Researcher: The target is a thioredoxin family protein from Sulfuricurvum sp., with this sequence: MKKIILLALLTATLIGADITWQETFAHAQAKAKKESKPMLVIITTEQCRWCRKFEATTLSDDEIISKINTQFVPLHVTRDKSVYPKTLSAKMVPMSYFLDESGKVLYSMPGYWPVDDYQSILDDALRKAKK

The starting minibinder is: DEEFHDEDEEFWDKLFREMARLYEETGGNREALKRIFRMFIGEEEEDEEIVEESFEKFLELLERRIRRAQ

Backbone model:
């Protein structure tokens, strides 16, 4: 009977502990085109308590991580340090941009949002992407 | 009150309370709230359709949180 060991291995492999951030905007866009998925670009700064809170709470929720990793191509950039299109303005950080595979902005949302609200934001972005 | 004794309060919670206060003061004046929303997403020219759709979602979430606070 392959009961306990198989279940334990299954749960270990299902640890979506982190969002699988792409390395660059170019890599993210290439993957988005290949997989026909929208991009999620989260913009932060190094000195941003709200960004750290967002990362530690909402972006660490297992359901949020799973949805982002499976339905989006996620990219994190640091304002004024990372290379990304300058049209992605971020006066308030953290900032979430949802782009189609061509880099066109479909949807954007400033600020920190708790899990339930961010789930709703992600769902709206996915609806926009299907158009 | 004039000071923020609760320094552990998240930035968004403070912003939410300020926007909720303005919502009540303006009687839910959509255009006034949208102008403030634009200040947060930046002053650069953006596709008005994108701004409108982002604002509609923002307002939906703001109203929902106001109702939960009551």
């Amino acid at each position: 009977m392959k009961k306990i060991i198989l279940l334990a291995l299954l749960t270990a492999t299902l640890i979506g502990a982190d969002i699988t951030w792409q390395e660059t905007f170019a890599h993210a866009q290439a993957k988005a085109k290949k997989e026909s998925k929208p991009m999620l670009v989260i913009i932060t700064t190094e000195q941003c308590r709200w960004c750290r809170k967002f990362e530690a709470t909402t972006l660490s929720d297992d359901e949020i991580i799973s949805k982002i990793n499976t339905q989006f191509v996620p990219l994190h950039v640091t304002r004024d340090k990372s290379v990304y299109p300058k049209t992605l303005s971020a006066k308030m950080v953290p900032m979430s941009y949802f782009l189609d595979e061509s880099g066109k902005v479909l949807y954007s949302m400033p600020g920190y949002w708790p899990v339930d609200d961010y789930q709703s934001i992600l769902d709206d972005a996915l609806r926009k992407a299907k158009k | 009150d004039e000071e923020f004794h609760d320094e552990d309060e998240e930035f968004w919670d403070k912003l939410f309370r300020e926007m909720a206060r303005l919502y009540e003061e303006t009687g839910g004046n959509r255009e006034a709230l949208k102008r403030i929303f634009r200040m947060f997403i930046g002053e650069e020219e953006e596709d008005e359709e994108i701004v409108e759709e982002s604002f509609e979602k923002f307002l939906e979430l703001l109203e929902r949180r106001i109702r939960r606070a009551q």

All structures and binding effects here are a model's predictions, plausible guesses rather than measurements.

The first variant has S54L and K57D, in the binder's third helix. S54 rests on target Y107 and hydrogen-bonds to the S108 backbone. K57 lies against target Y107, M109 and I121, hydrogen-bonds to S120 and pairs with D124, though R127 is close. Is predicted binding diminished?

Modeller: Yes, diminished, with no reliable pose. Aspartate would face target D124 with a like charge, and leucine may crowd the strand. Either could be responsible.

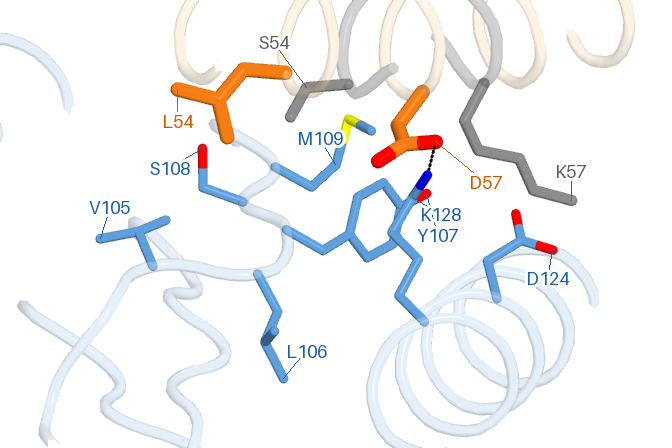
Binder mutations K57D and S54L near target Y107, S108, M109 and D124, with old side chains gray, new ones orange and target residues blue. The close-ups each come from a single predicted structure, whose polar contacts are dashed; a bond that most other predictions lack is treated as absent in the text.

Researcher: Next are E46K, S54E and F58M. Binder E46 is a loop residue without steady contact, while F58 packs against target M109 and W113. How would you classify the predicted effect on affinity?

Modeller: Affinity-reducing, and the placement becomes uncertain. Glutamate may fit poorly against the target's strand, and methionine lacks the flat ring that met W113. The starting design remains the parent sequence.

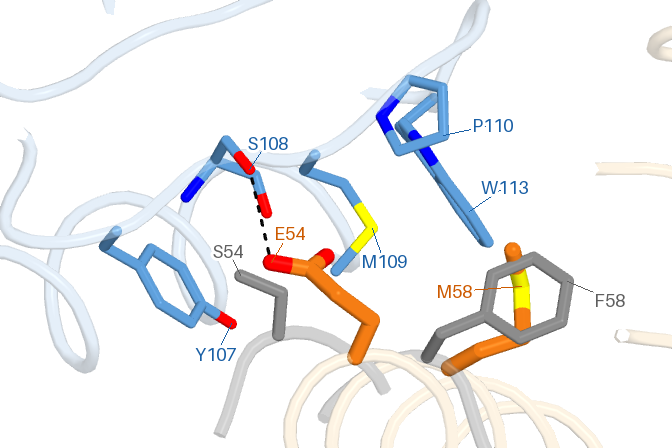
Binder S54E and F58M near target S108, M109 and W113.

Researcher: Consider E45I, at a binder loop position with no stable contact, and E53D, at a helical one that pairs with target K128. How does predicted affinity compare with the parent's?

Modeller: It outperforms the parent, and both mutations carry forward. D53 keeps the salt bridge, I45 grazes target Y97 and S108, and binder K57 no longer sits near target R127. Less charge beside the target's sheet may help, but neither mutation is isolated.

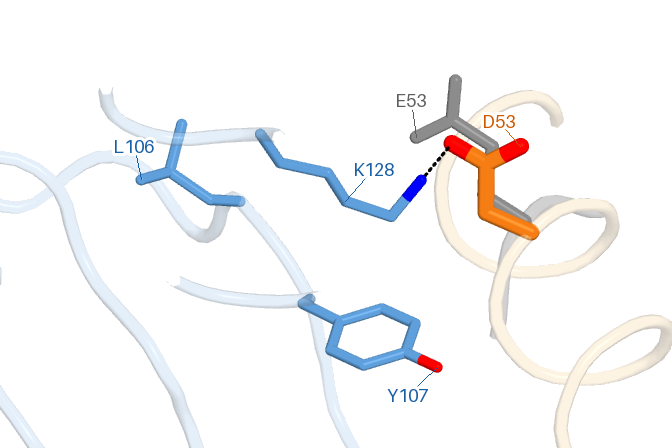
Binder E53D near target Y107 and K128.

Researcher: Binder E44, in the second helix, hydrogen-bonds to target S89, and S54 still bonds to the S108 backbone. Would a variant with E44D and S54N be expected to beat the parent?

Modeller: Probably not; it would fall short, and the model cannot place it reliably. Aspartate may not reach S89, and asparagine may be too large for the serine's space.

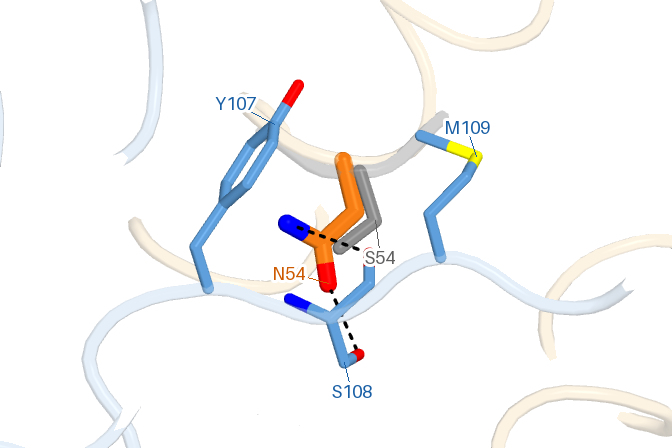
Binder S54N near target Y107, S108 and M109.

Researcher: W12Y and E44I alter that same glutamate and a tryptophan in the binder's first helix, which lies against target W50, P110 and G111. Is this predicted to be the better binder?

Modeller: No, it is predicted worse, without a dependable pose. Tyrosine's smaller ring might underfill that patch, but position 44 also gives up its hydrogen bonding, so the cause is open.

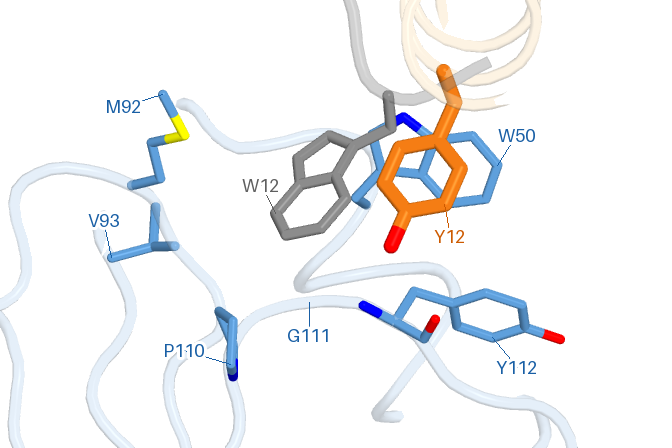
Binder W12Y, laid onto the parent's pose, near target W50, P110 and G111.

Researcher: Binder H5, in a loop, hydrogen-bonds to the backbone of target Q47. L61, in the third helix, contacts target W113, D117 and I121. Do H5T and L61V weaken predicted binding?

Modeller: Yes, it is weaker. T5 holds no steady contact, and although V61 keeps the same neighbours, the salt bridges from binder D53 and K57 disappear. Valine is shorter and less suited to helices, so it may seat this one less well.

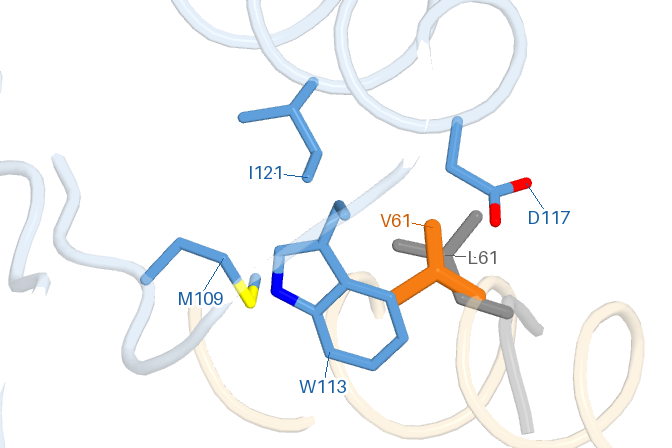
Binder L61V near target W113, D117 and I121.

Researcher: E44W and S54Y put aromatic rings where the binder hydrogen-bonds to target S89 and S108. Is binding diminished in the prediction?

Modeller: Yes, and no trustworthy pose emerges. Either ring could be too bulky, particularly where a small serine lay close to the target's backbone.

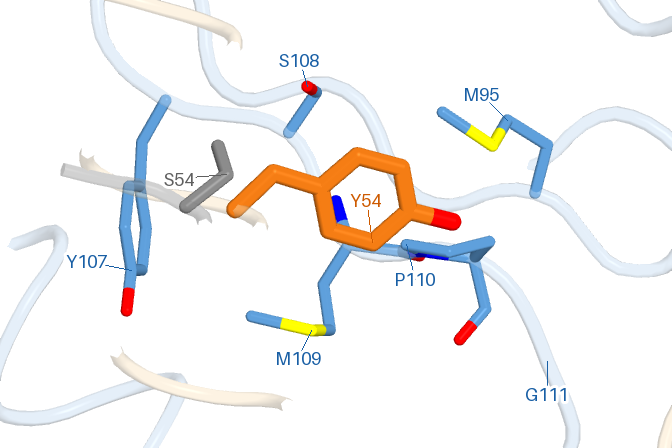
Binder S54Y, laid onto the parent's pose, near target Y107, S108 and M109.

Researcher: Now take E44V, I50L and K57R. Binder E44 bonds to target S89, I50 in the third helix touches V105 and L106, and K57 engages S120 and D124. Is the expected effect enhancing, reducing or neutral?

Modeller: Affinity-reducing, with the pose unresolved. Arginine keeps the charge, but its broad tip may fit poorly between target S120, D124 and the positive R127. The other two mutations could also contribute.

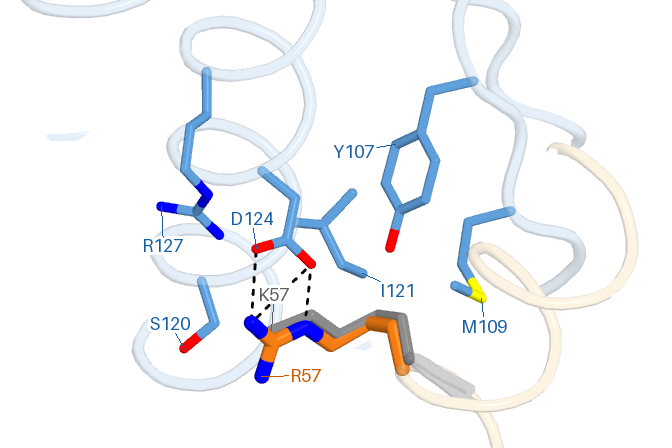
Binder K57R near target S120, D124 and R127.

Researcher: Another variant combines H5D, E9T and S54N. Binder H5 contacts target Q47, S54 bonds to S108, and E9 in the first helix lies against W50 and pairs with R49. How does its computed affinity compare?

Modeller: It falls short of the parent and has no settled pose. Threonine cannot replace the salt bridge to target R49, although S54N has already appeared in a losing variant.

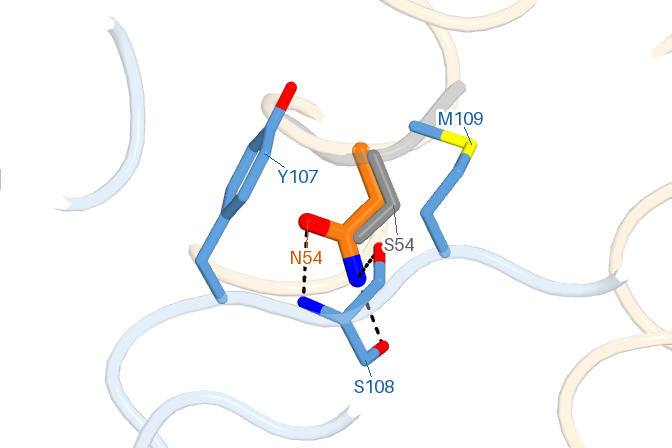
Binder S54N near target Y107, S108 and M109.

Researcher: Binder F37, in the second helix, sits on target P110, D53 pairs with K128, and R68 near the C-terminus brushes P114 and D116. Would F37L, D53I and R68F together be expected to beat the parent?

Modeller: Probably not; the variant ranks lower and its placement is unreliable. It removes two charges that complement the target's, which may matter more than the smaller side chain at 37.

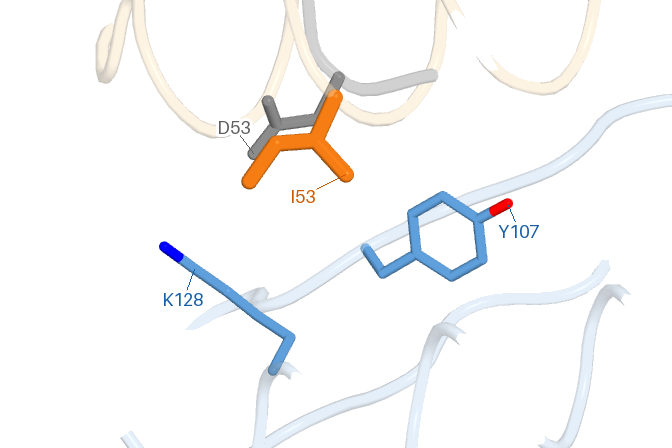
Binder D53I near target Y107 and K128.

Researcher: M39E changes a second-helix binder residue with no steady contact, and S54D replaces the serine bonded to target S108. Is this variant predicted to bind better?

Modeller: No, it is predicted far worse, with no credible pose. A carboxylate would be costly to bury against the strand and cannot donate a hydrogen bond. M39E might also disturb the binder's own fold.

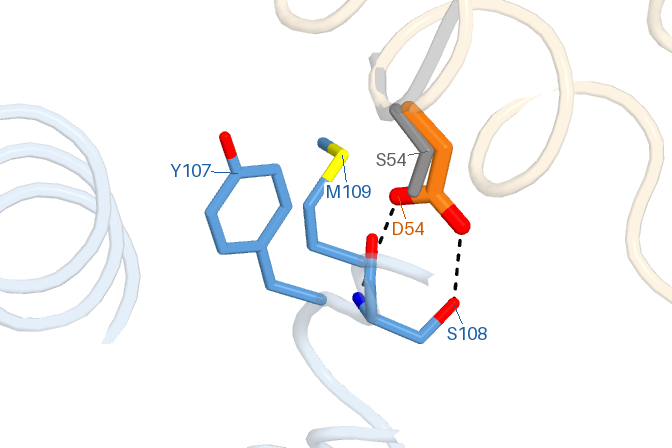
Binder S54D near target Y107, S108 and M109.

Researcher: Binder F11, in the first helix, packs against target M92, and I50 against V105 and L106. Do F11M and I50L make a weaker predicted binder?

Modeller: No, a stronger one, which becomes the parent sequence. M11 still meets target M92, L50 touches V105 and Y107, and binder R68 gains a salt bridge to target D116. Both swaps stay hydrophobic and may simply fit better. Evidently I50L can be accommodated, despite its earlier company.

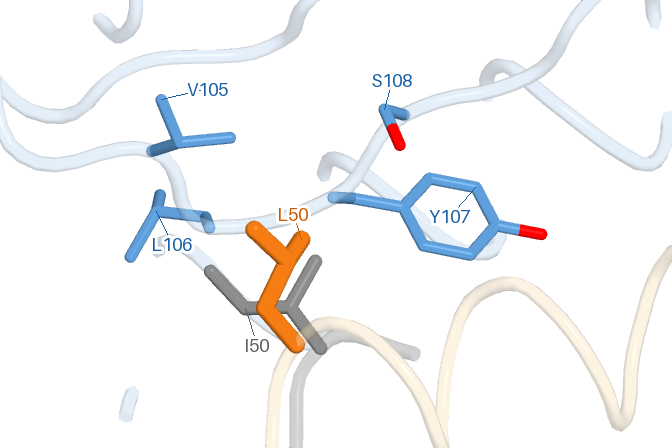
Binder I50L near target V105, L106 and Y107.

Researcher: I36L, E43D and E44I all fall in the binder's second helix. I36 has no stable target contact, E43 skims target K91, and E44 bonds to S89. Is predicted binding diminished?

Modeller: No, it is greatly enhanced, and all three are kept. I44 packs against target S89, K91 and M92, and binder I41 now reaches M92 too, while L36 and D43 make little or no contact. Binder F37 leaves target P110, and S54 loses a hydrogen bond to S108. Extra hydrophobic cover around M92 is the likeliest explanation, though it is not isolated. It also suggests that W12Y was the liability when paired with E44I.

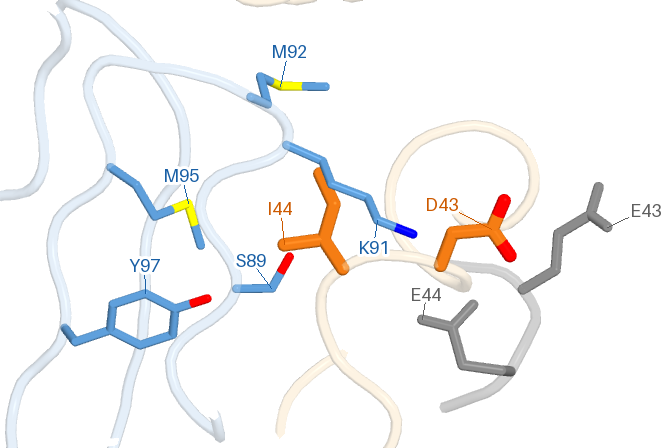
Binder E44I and E43D, with the old binder laid onto the new pose, near target S89, K91 and M92.

Researcher: D43E restores the binder's glutamate at the fringe of target K91, and E56D shortens a third-helix residue without steady contact. How would you classify the predicted effect?

Modeller: Affinity-reducing. E43 still only grazes K91, D56 stays clear of the target, and binder E9 loses contact with target C48. These contacts offer no clear explanation.

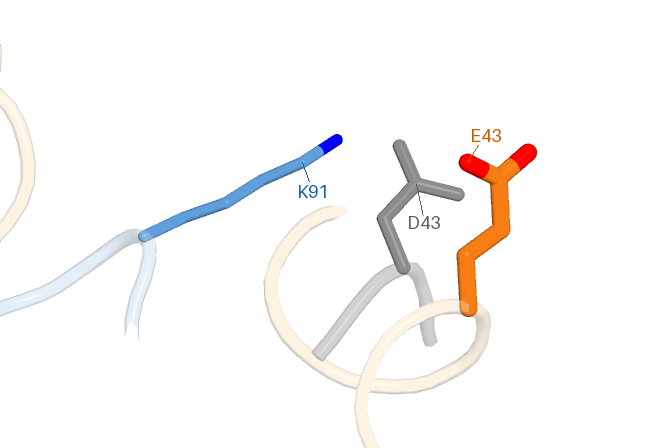
Binder D43E near target K91.

Researcher: Binder D8, in the first helix, pairs with target R79 and touches K91, while F37 now lacks a steady contact. With D8E and F37Y, how does predicted affinity compare?

Modeller: It outperforms the parent and replaces it. E8 keeps the salt bridge, packs against target R79, K91, M92 and V93, and forms a backbone-to-backbone hydrogen bond with V93. Y37 brushes target P110 and binder F16 gains W113, while S54 loses its bond to the S108 backbone and K57 leaves Y107. Glutamate's reach may help, but the tyrosine could matter too.

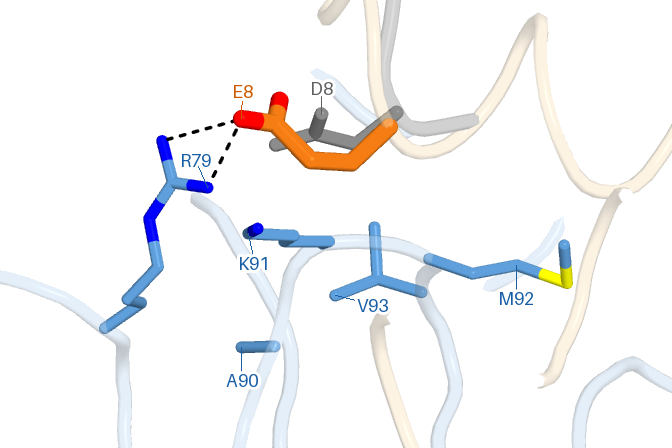
Binder D8E near target R79, K91, M92 and V93.

Researcher: E8D shortens that binder residue at target R79 and V93 again, and E52L changes a third-helix position with no steady contact. Would this variant be expected to beat the parent?

Modeller: Probably not; they'd be about even, so the parent stays. D8 retains only the R79 salt bridge, L52 makes no stable contact, and binder I44 picks up target S89. Unless E52L compensates, glutamate's extra contacts seem to count for little.

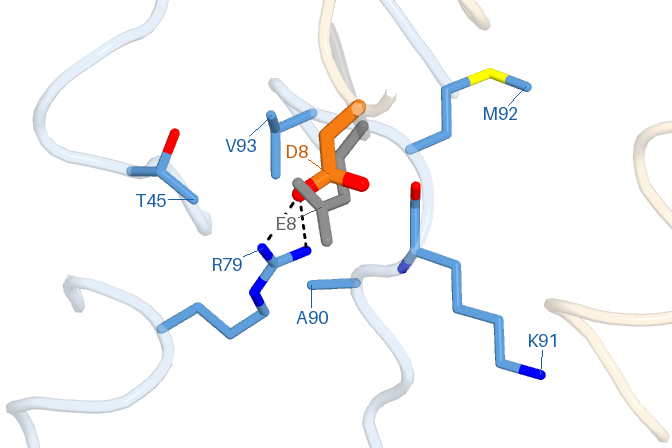
Binder E8D near target R79, K91, M92 and V93.

Researcher: Which design is best overall, and what does this target want?

Modeller: The best carries D8E, F11M, I36L, F37Y, E43D, E44I, E45I, I50L and E53D. It has a confident modelled interface and is predicted to bind far better than the start.

Its sequence is: DEEFHDEEEEMWDKLFREMARLYEETGGNREALKRLYRMFIGDIIEDEELVEDSFEKFLELLERRIRRAQ

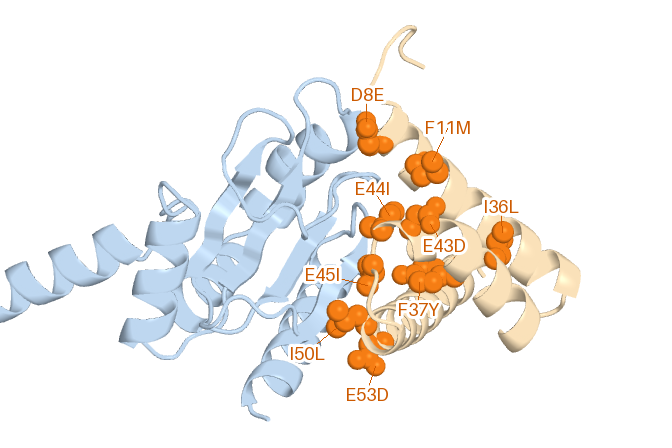
The final complex, with the target pale blue, the binder pale orange and side chains that differ from the start as orange spheres.

Modeller: The predictions favor hydrophobic cover around target M92, supplied by binder M11, W12, L15, F40, I41 and I44, with I44 and I45 reaching target M95. Binder W12 also spans target W50 and P110 through W113. Binder F16, F58 and L61 gather around that W113, and L50 meets target V105 and L106.

Around this core they favor complementary charges: acidic residues at binder 8, 9 and 53 for target R79, R49 and K128, and basic ones at 57, 64 and 68 for target D124, D117 and D116.

They suggest keeping binder 54 small, since every larger replacement appears in a losing variant, even though the serine's hydrogen bond seems dispensable. They also argue against shrinking binder W12 or L61, replacing K57, or removing paired charges. Every variant combines mutations, so these preferences for individual positions remain inferences.